The target is a carboxylesterase family protein from Musa.

Target sequence: MDPDTEVEHDLSAFLRIYKSGRVERLLGTEVLPAGTDPATGVASKDVLCNPDAGLWVRLYLPNLAGCTPDKRLPVVVYFHGGSFTVETATSPTYHNYFNSLVAAACVLAVSVNFRRPPEHPLPAAYEDSLAAVRWVTETGEAWIAERGDLGRVFLDGDSAGGNIAHQVALRAGRRFWAAER

Starting minibinder sequence: MAIRLPLDDDVILFIVPDGDKVEVEVFDEDDIVVEVDYDVDDDAVVVESPDGSITVEVRPVDNDPDGPFVQIVVNRRNPNGFLTQHVLVYLLR

Backbone model:
């Protein structure tokens, strides 16, 4: 009896957990690379926020020639849906959405690749997401430092990601955003 | 400064912050279907579109007097029964 092929838990259309502890996701596994989207001109790149935890984000920058004369952009930090456990920052649903969103809204988007259960039970997703928001406010990353308006930061998400946005705002509190440093 | 966020192909969220106030508008296929004028000193506000398919809730997250987070929740029921929810959190000022 091989524990790496014998199922212990089956969460239907989402994932399987084997007796070895191996997790096989059945949904949200496709990856699209970062780069420049030819349809919109939006550029994206993956940036490592915390190498020790493996926390990274995908940044999206619009073609600035198509935006208003204001040189700095609102910053949207986004937490993807997928019931906390499926999808990633690289998933086609979110990658394609951000190319469209960023082009249309002229925002700098930060799509957070948070750790997911069951490998990383909650609160890991909340901790990673808060760390990503802190990183956005403190980073010297070129797109954010040169193009981001840190006076206009939005937290945004859908489904499970919406829960993350709410929880991150609570944990951040005014100390995170206060002008007093 | 106004912010225009496409939530999907048909639904656009339009946010105009102004000090302690925020105006929230939701467009469905070019029609304004929800319009909220919210003051951060107020309690939460829930507004539905005329057909009930879109609900917007605006509330303070932590009632911080120095510029609270404003949470905007947009719920949409598509004609086929599919539900979508979008949560936006914004720090006023």
């Amino acid at each position: 009896m091989d524990p790496d092929t014998e199922v212990e838990h089956d969460l239907s259309a989402f994932l399987r957990i084997y007796k070895s502890g191996r997790v096989e996701r059945l949904l949200g596994t496709e990856v699209l690379p970062a780069g420049t989207d030819p349809a919109t001109g939006v550029a994206s790149k993956d940036v490592l926020c915390n190498p020790d935890a493996g926390l990274w984000v995908r940044l999206y920058l619009p073609n600035l020639a198509g935006c208003t004369p204001d040189k700095r952009l609102p910053v949207v930090v986004y937490f993807h849906g997928g019931s906390f456990t499926v999808e990633t920052a690289t998933s086609p649903t979110y990658h394609n959405y951000f190319n469209s969103l960023v082009a249309a809204a002229c925002v700098l988007a930060v799509s957070v690749n948070f750790r997911r259960p069951p490998e990383h039970p909650l609160p890991a997703a909340y901790e990673d997401s808060l760390a990503a928001v802190r990183w956005v406010t403190e980073t010297g990353e070129a797109w954010i430092a040169e193009r981001g308006d840190l006076g206009r930061v939005f937290l945004d998400g859908d489904s499970a990601g919406g829960n993350i946005a709410h929880q991150v705002a609570l944990r951040a509190g005014r100390r995170f955003w206060a002008a007093e440093r | 400064m106004a912010i225009r966020l496409p939530l999907d192909d048909d639904v656009i969220l339009f946010i105009v912050p102004d000090g302690d106030k925020v105006e929230v508008e939701v467009f469905d296929e070019d029609d304004i279907v929800v319009e909220v004028d919210y003051d951060v000193d107020d309690d939460a506000v829930v507004v539905e579109s005329p057909d009930g398919s879109i609900t917007v809730e605006v509330r303070p997250v932590d009632n911080d007097p120095d510029g609270p987070f404003v949470q905007i929740v947009v719920n949409r029921r598509n004609p086929n029964g599919f539900l979508t929810q979008h949560v936006l959190v914004y720090l006023l000022r």

All structures and effects described here were computed, and none rests on a binding measurement.

## Mutant 1

H86K+Y90W gave a poorer predicted binder than the starting design. Both positions lay on binder strand 8, which paired with a target strand. His86 had hydrogen-bonded to target Asp156, and Tyr90 had rested against target Phe154. The mutant could not be placed reliably, so neither edit could be singled out.

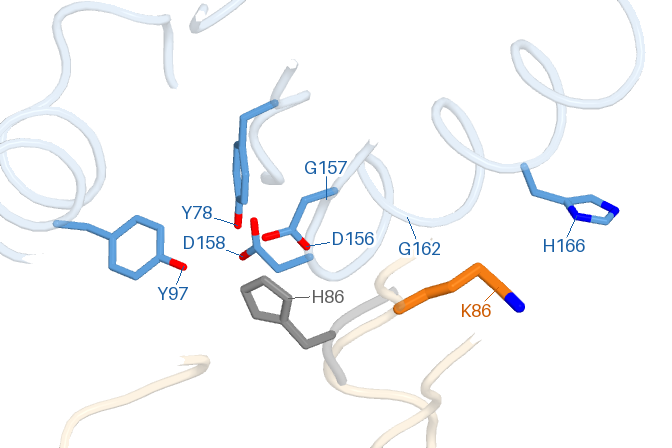
H86K near target Asp156 and Asp158, with the old side chain gray, the new one orange and target residues blue. In every panel, a dashed line is a polar contact in that particular model; only those that persist from model to model count as bonds in the text.

## Mutant 2

With D64E, computed binding went down. Asp64, in a binder loop, had formed a salt bridge with target Arg174. Glutamate kept the charge, so its extra length may have been the difficulty, but the modelled complex was too uncertain to tell.

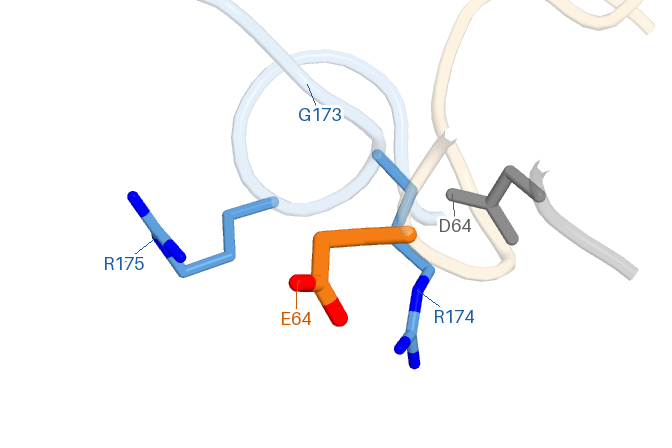
D64E, laid onto the earlier design's pose, beside target Gly173, Arg174 and Arg175.

## Mutant 3

Predicted affinity decreased with L91E. Leu91, on binder strand 8, had lain against target Trp177. No dependable pose emerged, although a carboxylate would plausibly suit that aromatic surface less well than leucine did.

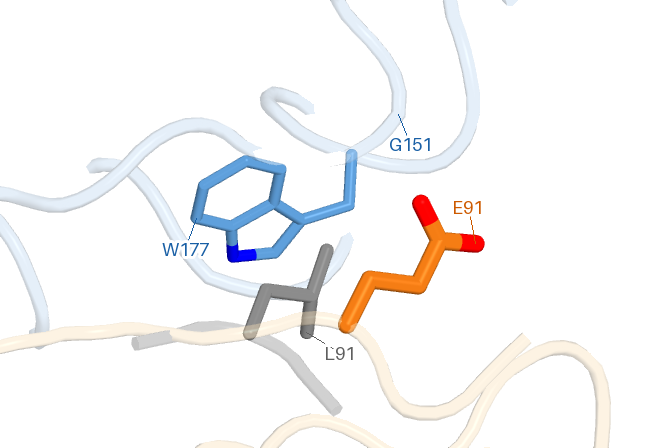
L91E near target Gly151 and Trp177.

## Mutant 4

P6L+V89A lowered computed binding. On binder strand 1, the backbone of Pro6 had hydrogen-bonded to target Tyr97. Binder Val89 had paired its backbone with target Leu155 and pressed its side chain against Ala165 and Ala169 of a target helix. Alanine may have underfilled that space, but two edits and an uncertain pose left the cause open.

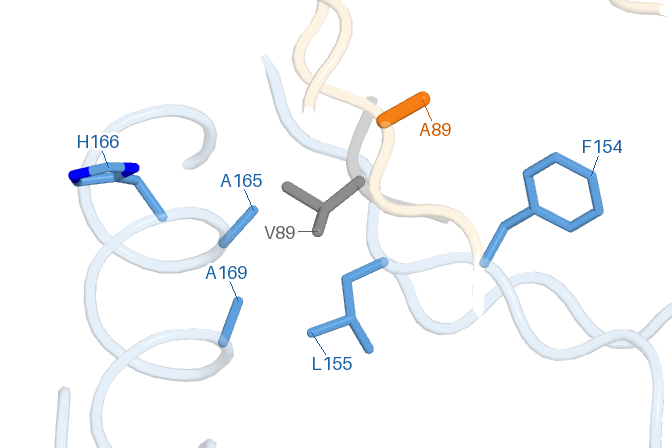
V89A, laid onto the earlier design's pose, near target Leu155, Ala165 and Ala169.

## Mutant 5

L88W made the design a poorer predicted binder. Leu88, on binder strand 8, had sat against Phe154 and Asp156 of the target strand. The much larger tryptophan may have fitted less well there, though no trustworthy pose was obtained. The starting design remained the best design so far.

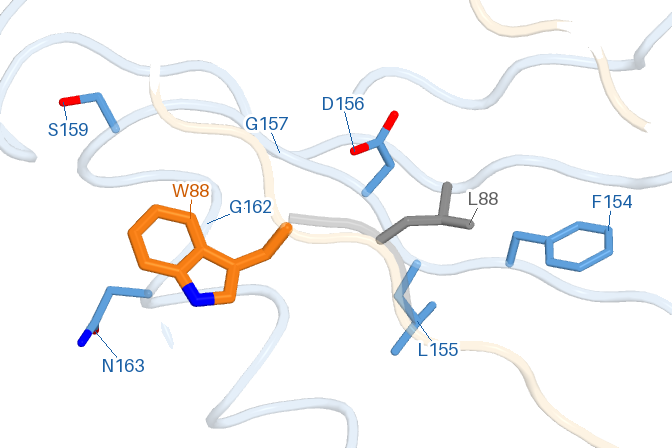
L88W with target Phe154, Leu155, Asp156 and Gly157.

## Mutant 6

G67D+V87T increased predicted affinity greatly, and both edits were carried forward. On binder strand 7, Gly67 had made no lasting contact, whereas Asp67 just reached target Arg174, which neighbouring Asp66 no longer lay against. Binder Thr87 kept valine's backbone pairing with target Gly157 and its contact with Gly162. Elsewhere, binder Gln85 formed a backbone hydrogen bond with target Ser159, and binder Val61 reached target Ala169.

Longer strand pairing and an added negative charge near the arginine could both have helped, but the contributions of the two edits could not be separated.

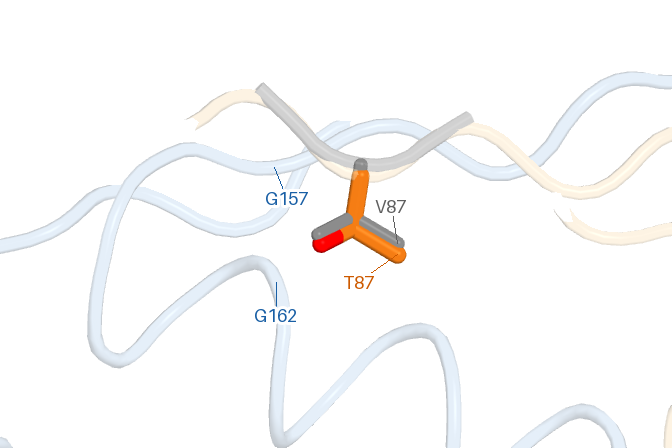
V87T beside target Gly157 and Gly162.

## Mutant 7

Computed binding went down sharply with V89D+Y90L, compared with the new best design so far. Binder Val89 had faced target Ala169, and binder Tyr90 had met target Phe154. The mutant had no reliable pose. Burying a charge against the helix was a likely cost, and losing the aromatic ring may have been another.

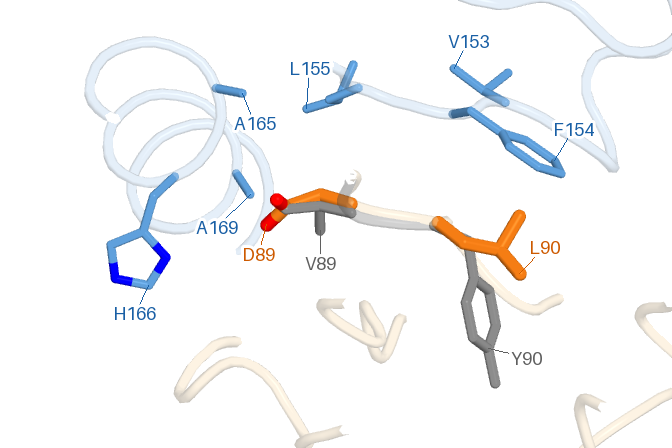
V89D+Y90L near target Phe154, Leu155, Ala165 and Ala169.

## Mutant 8

Q71N+L88Y produced a much poorer predicted binder. Gln71, on binder strand 7, had hydrogen-bonded to target His166, which the shorter asparagine might not reach. Tyrosine put a bulky ring where binder Leu88 had met target Phe154 and Asp156. Either could have mattered, and the placement was too doubtful to decide.

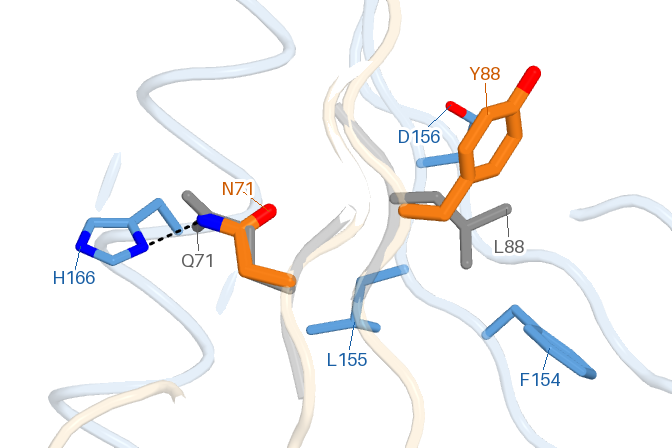
Q71N+L88Y with target Phe154, Asp156 and His166.

## Mutant 9

Under I3T+L88M, predicted affinity decreased steeply. Ile3, on binder strand 1, had covered target Pro74, Val107 and Phe154, and the smaller, more polar threonine lost Val107. Binder Met88 kept target Asp156 but left Phe154. Binder His86 lost its hydrogen bond to Asp156 and lay against target Asp158. Although binder Ile15 now touched Phe154, the hydrophobic patch was probably less well covered.

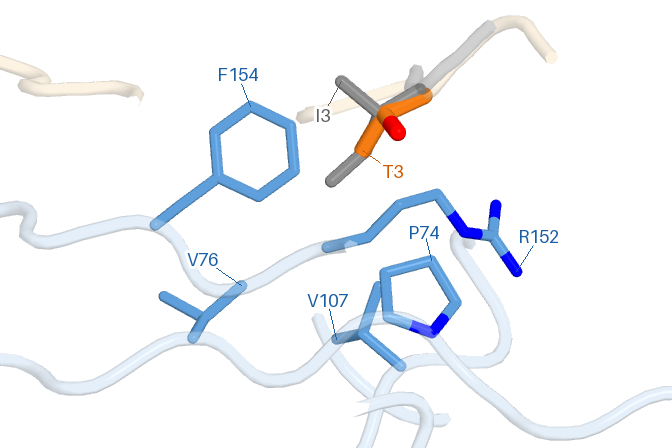
I3T near target Pro74, Val107 and Phe154.

## Mutant 10

L7A+L88W sent computed binding down. Binder Leu7 had only grazed target Tyr97, and alanine made no lasting contact. Binder Trp88 kept leucine's partners, added target Val76 and hydrogen-bonded to target Asp156.

However, the contacts of binder strand 1 shifted. Met1 replaced Ile3 on target Phe154, Arg4 took over the hydrogen bond to target Tyr97, and Pro6 moved from target Leu101 onto Tyr97. The large ring may have gained its contacts by displacing its neighbours, which would fit the earlier result for L88W alone.

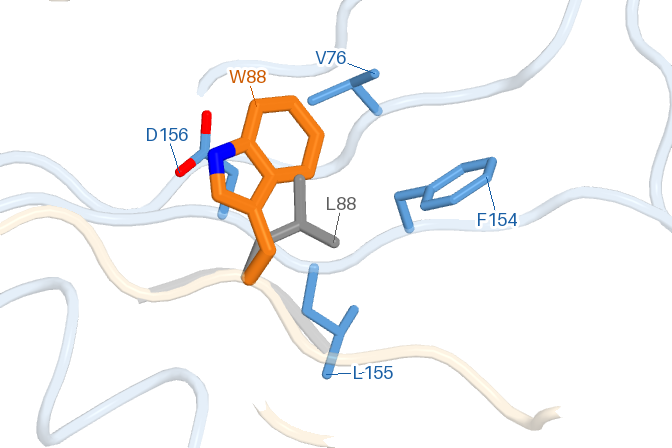
L88W with target Val76, Phe154 and Asp156.

## Mutant 11

The L5M mutant was a far poorer predicted binder. Leu5, on binder strand 1, had lightly touched target Val76, Leu101 and Ala105, while methionine settled against Leu101. Branched leucine may have suited this hydrophobic space better than a flexible chain, but the contacts did not explain so large a drop.

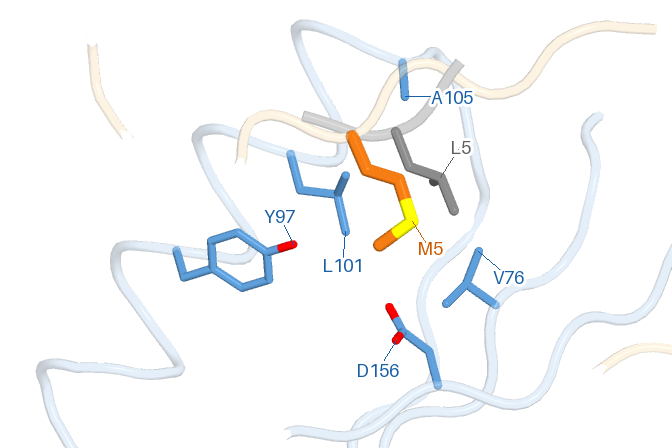
L5M among target Val76, Leu101 and Ala105.

## Mutant 12

Predicted affinity decreased for N63H+F69I. Asn63, on binder strand 6, had brushed target Ala169, Leu170, Gly173 and Arg174, and histidine held none of them steadily. Phe69, on binder strand 7, had covered target Ala169 and Gly173, whereas isoleucine met Trp177 instead. Binder Val61 also left Ala169. A new salt bridge from binder Asp62 to target Arg174 apparently did not make up for uncovering the end of the helix.

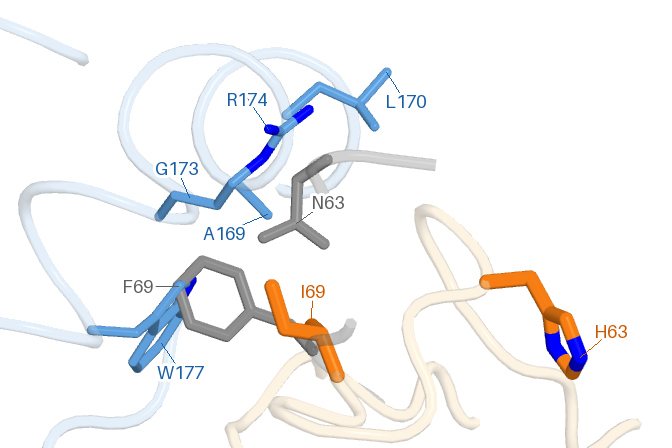
N63H+F69I near target Ala169, Gly173, Arg174 and Trp177.

## Mutant 13

With P6A+R59M, computed binding fell. Binder Ala6 preserved the backbone hydrogen bond to target Tyr97 but lost the contact proline had made with target Leu101. On binder strand 6, Arg59 had skimmed target His166, and methionine had no steady partner. Proline's ring may have supplied useful packing and rigidity, though its edit was not tested alone.

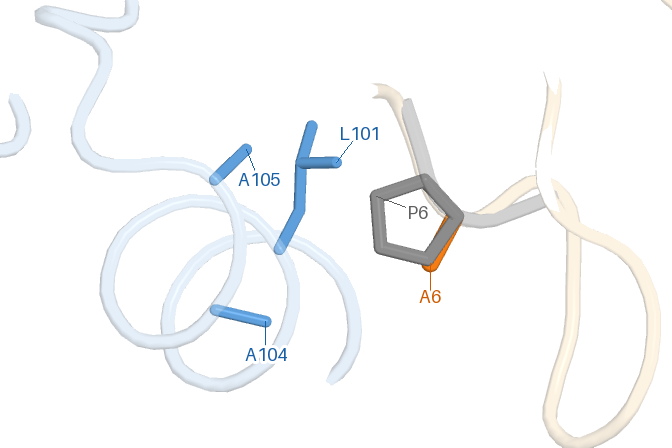
P6A near target Leu101, Ala104 and Ala105.

## Mutant 14

P65D raised computed binding, and this mutant became the best design so far. Pro65, in a binder loop, had had no regular target partner. Aspartate lay against target Arg174 and hydrogen-bonded to its backbone, while binder Val61 lost target Ala169. The gain probably came from placing a negatively charged hydrogen-bond acceptor beside an arginine-rich loop, and removing proline may also have let the binder loop adjust.

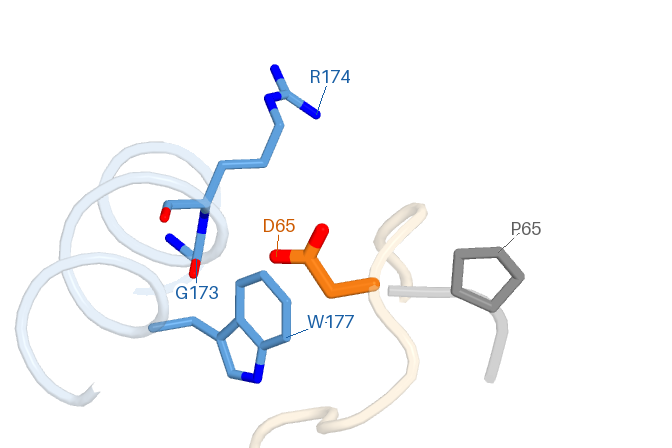
P65D near target Gly173, Arg174 and Trp177, with the old binder laid onto the new pose.

## Mutant 15

T87V+L91F decreased predicted affinity markedly. Binder Val87 made the same contacts as threonine, with target Gly157 and Gly162. Binder Leu91 had by now only brushed target Val153, whereas phenylalanine reached target Leu155, Ala169 and Trp177.

Around it, binder Asn63 and Phe69 gained contact with target Leu170, and binder Asp66 with target Gly173, but binder Val61 lost Leu170 and Val89 lost target Ala165. The ring may have disturbed packing along the helix, or the threonine hydroxyl may have mattered in a way the contacts did not reveal.

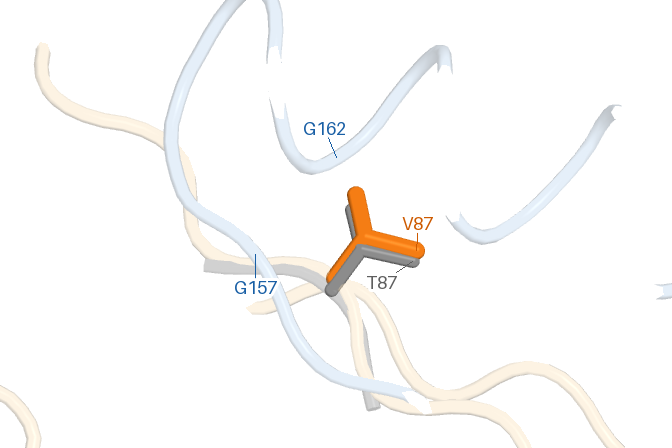
T87V beside target Gly157 and Gly162.

## Mutant 16

A poorer predicted binder resulted from L5F+F69L. Binder Phe5 lay against target Val76 and Phe154, giving up leucine's contact with Leu101. Binder Leu69, like isoleucine before it, met target Trp177 in place of Ala169 and Gly173. Binder Met1 also lost target Arg152, and binder Val89 lost target Ala165. Both edits stayed hydrophobic, which suggested that shape mattered at one or both sites.

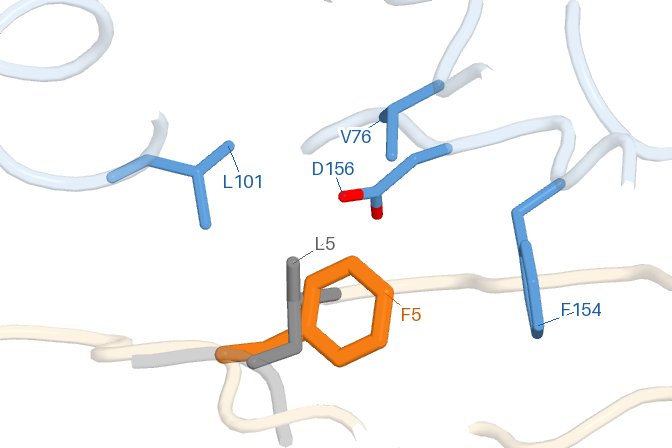
L5F among target Val76, Leu101 and Phe154.

## Mutant 17

M1S left predicted affinity essentially unchanged and was not kept. Met1, at the binder's N-terminus, had rested on target Arg152, which serine scarcely reached. Binder Leu5 lost target Leu101, while binder Val61 regained target Ala169. The terminal contact therefore seemed to contribute little.

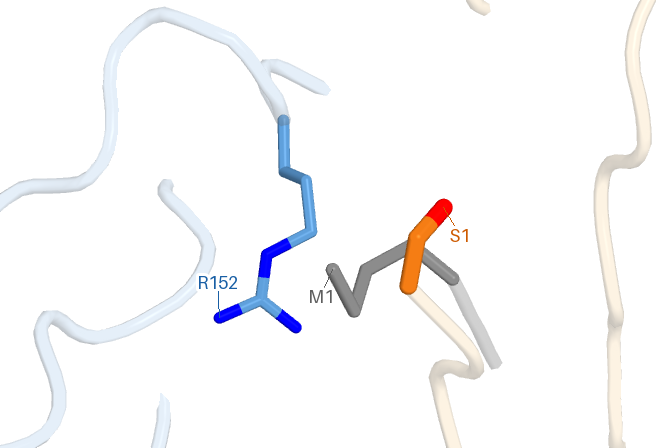
M1S beside target Arg152.

## Mutant 18

For P68T+V89I, computed binding went up, and both edits were kept. Position 68, on binder strand 7, made no steady target contact as either proline or threonine. Binder Ile89 retained valine's backbone pairing with target Leu155 and its contacts with Ala165 and Ala169, and it also reached His166. Binder Asp67 gained target Gly173, while binder His86 lost target Tyr78.

Isoleucine's extra carbon may have filled the space against the helix while preserving the β-branching that suits a strand. An indirect benefit from replacing Pro68 was equally possible.

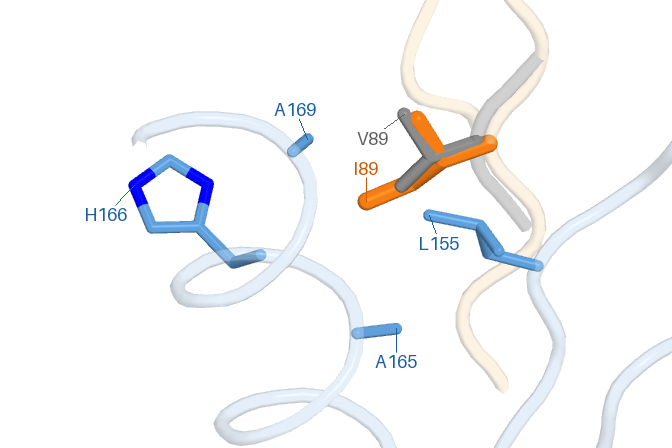
V89I with target Leu155, Ala165, His166 and Ala169.

## The final design

The best design overall carried P65D+G67D+P68T+V87T+V89I. It was a far better predicted binder than the starting design, and its interface was modelled with confidence. In this model Asp67, rather than Asp65, hydrogen-bonded to the backbone of target Arg174, and it also formed a salt bridge with that residue.

Final sequence: MAIRLPLDDDVILFIVPDGDKVEVEVFDEDDIVVEVDYDVDDDAVVVESPDGSITVEVRPVDNDDDDTFVQIVVNRRNPNGFLTQHTLIYLLR

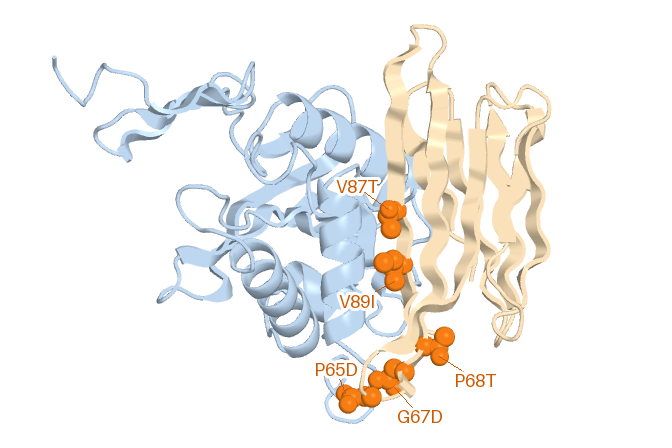
The whole final complex, with the target pale blue, the binder pale orange and side chains that differ from the start as orange spheres.

## What the target wants

The predictions favored a binder strand paired with the target's backbone, through Gln85, Thr87 and Ile89 opposite target Ser159, Gly157 and Leu155. Toward the target helix, they favored a β-branched hydrophobic residue at binder position 89 and phenylalanine at 69, with Gln71 hydrogen-bonding to target His166. Around target Phe154 and Leu101, they favored keeping binder Ile3, Leu5, Pro6, Leu88 and Tyr90, with His86 bonded to target Asp156. Near target Arg174, they favored aspartates at binder positions 64, 65 and 67.

The clearest things to avoid, each lowering computed binding on its own, were methionine at binder position 5, glutamate at 64 or 91, and tryptophan at 88. Alanine or aspartate at 89, aliphatic replacements at 69 and phenylalanine at 91 were also disfavored, though only in paired edits. Extra contacts from a bulky ring did not raise predicted affinity in the mutants where neighbouring residues lost theirs.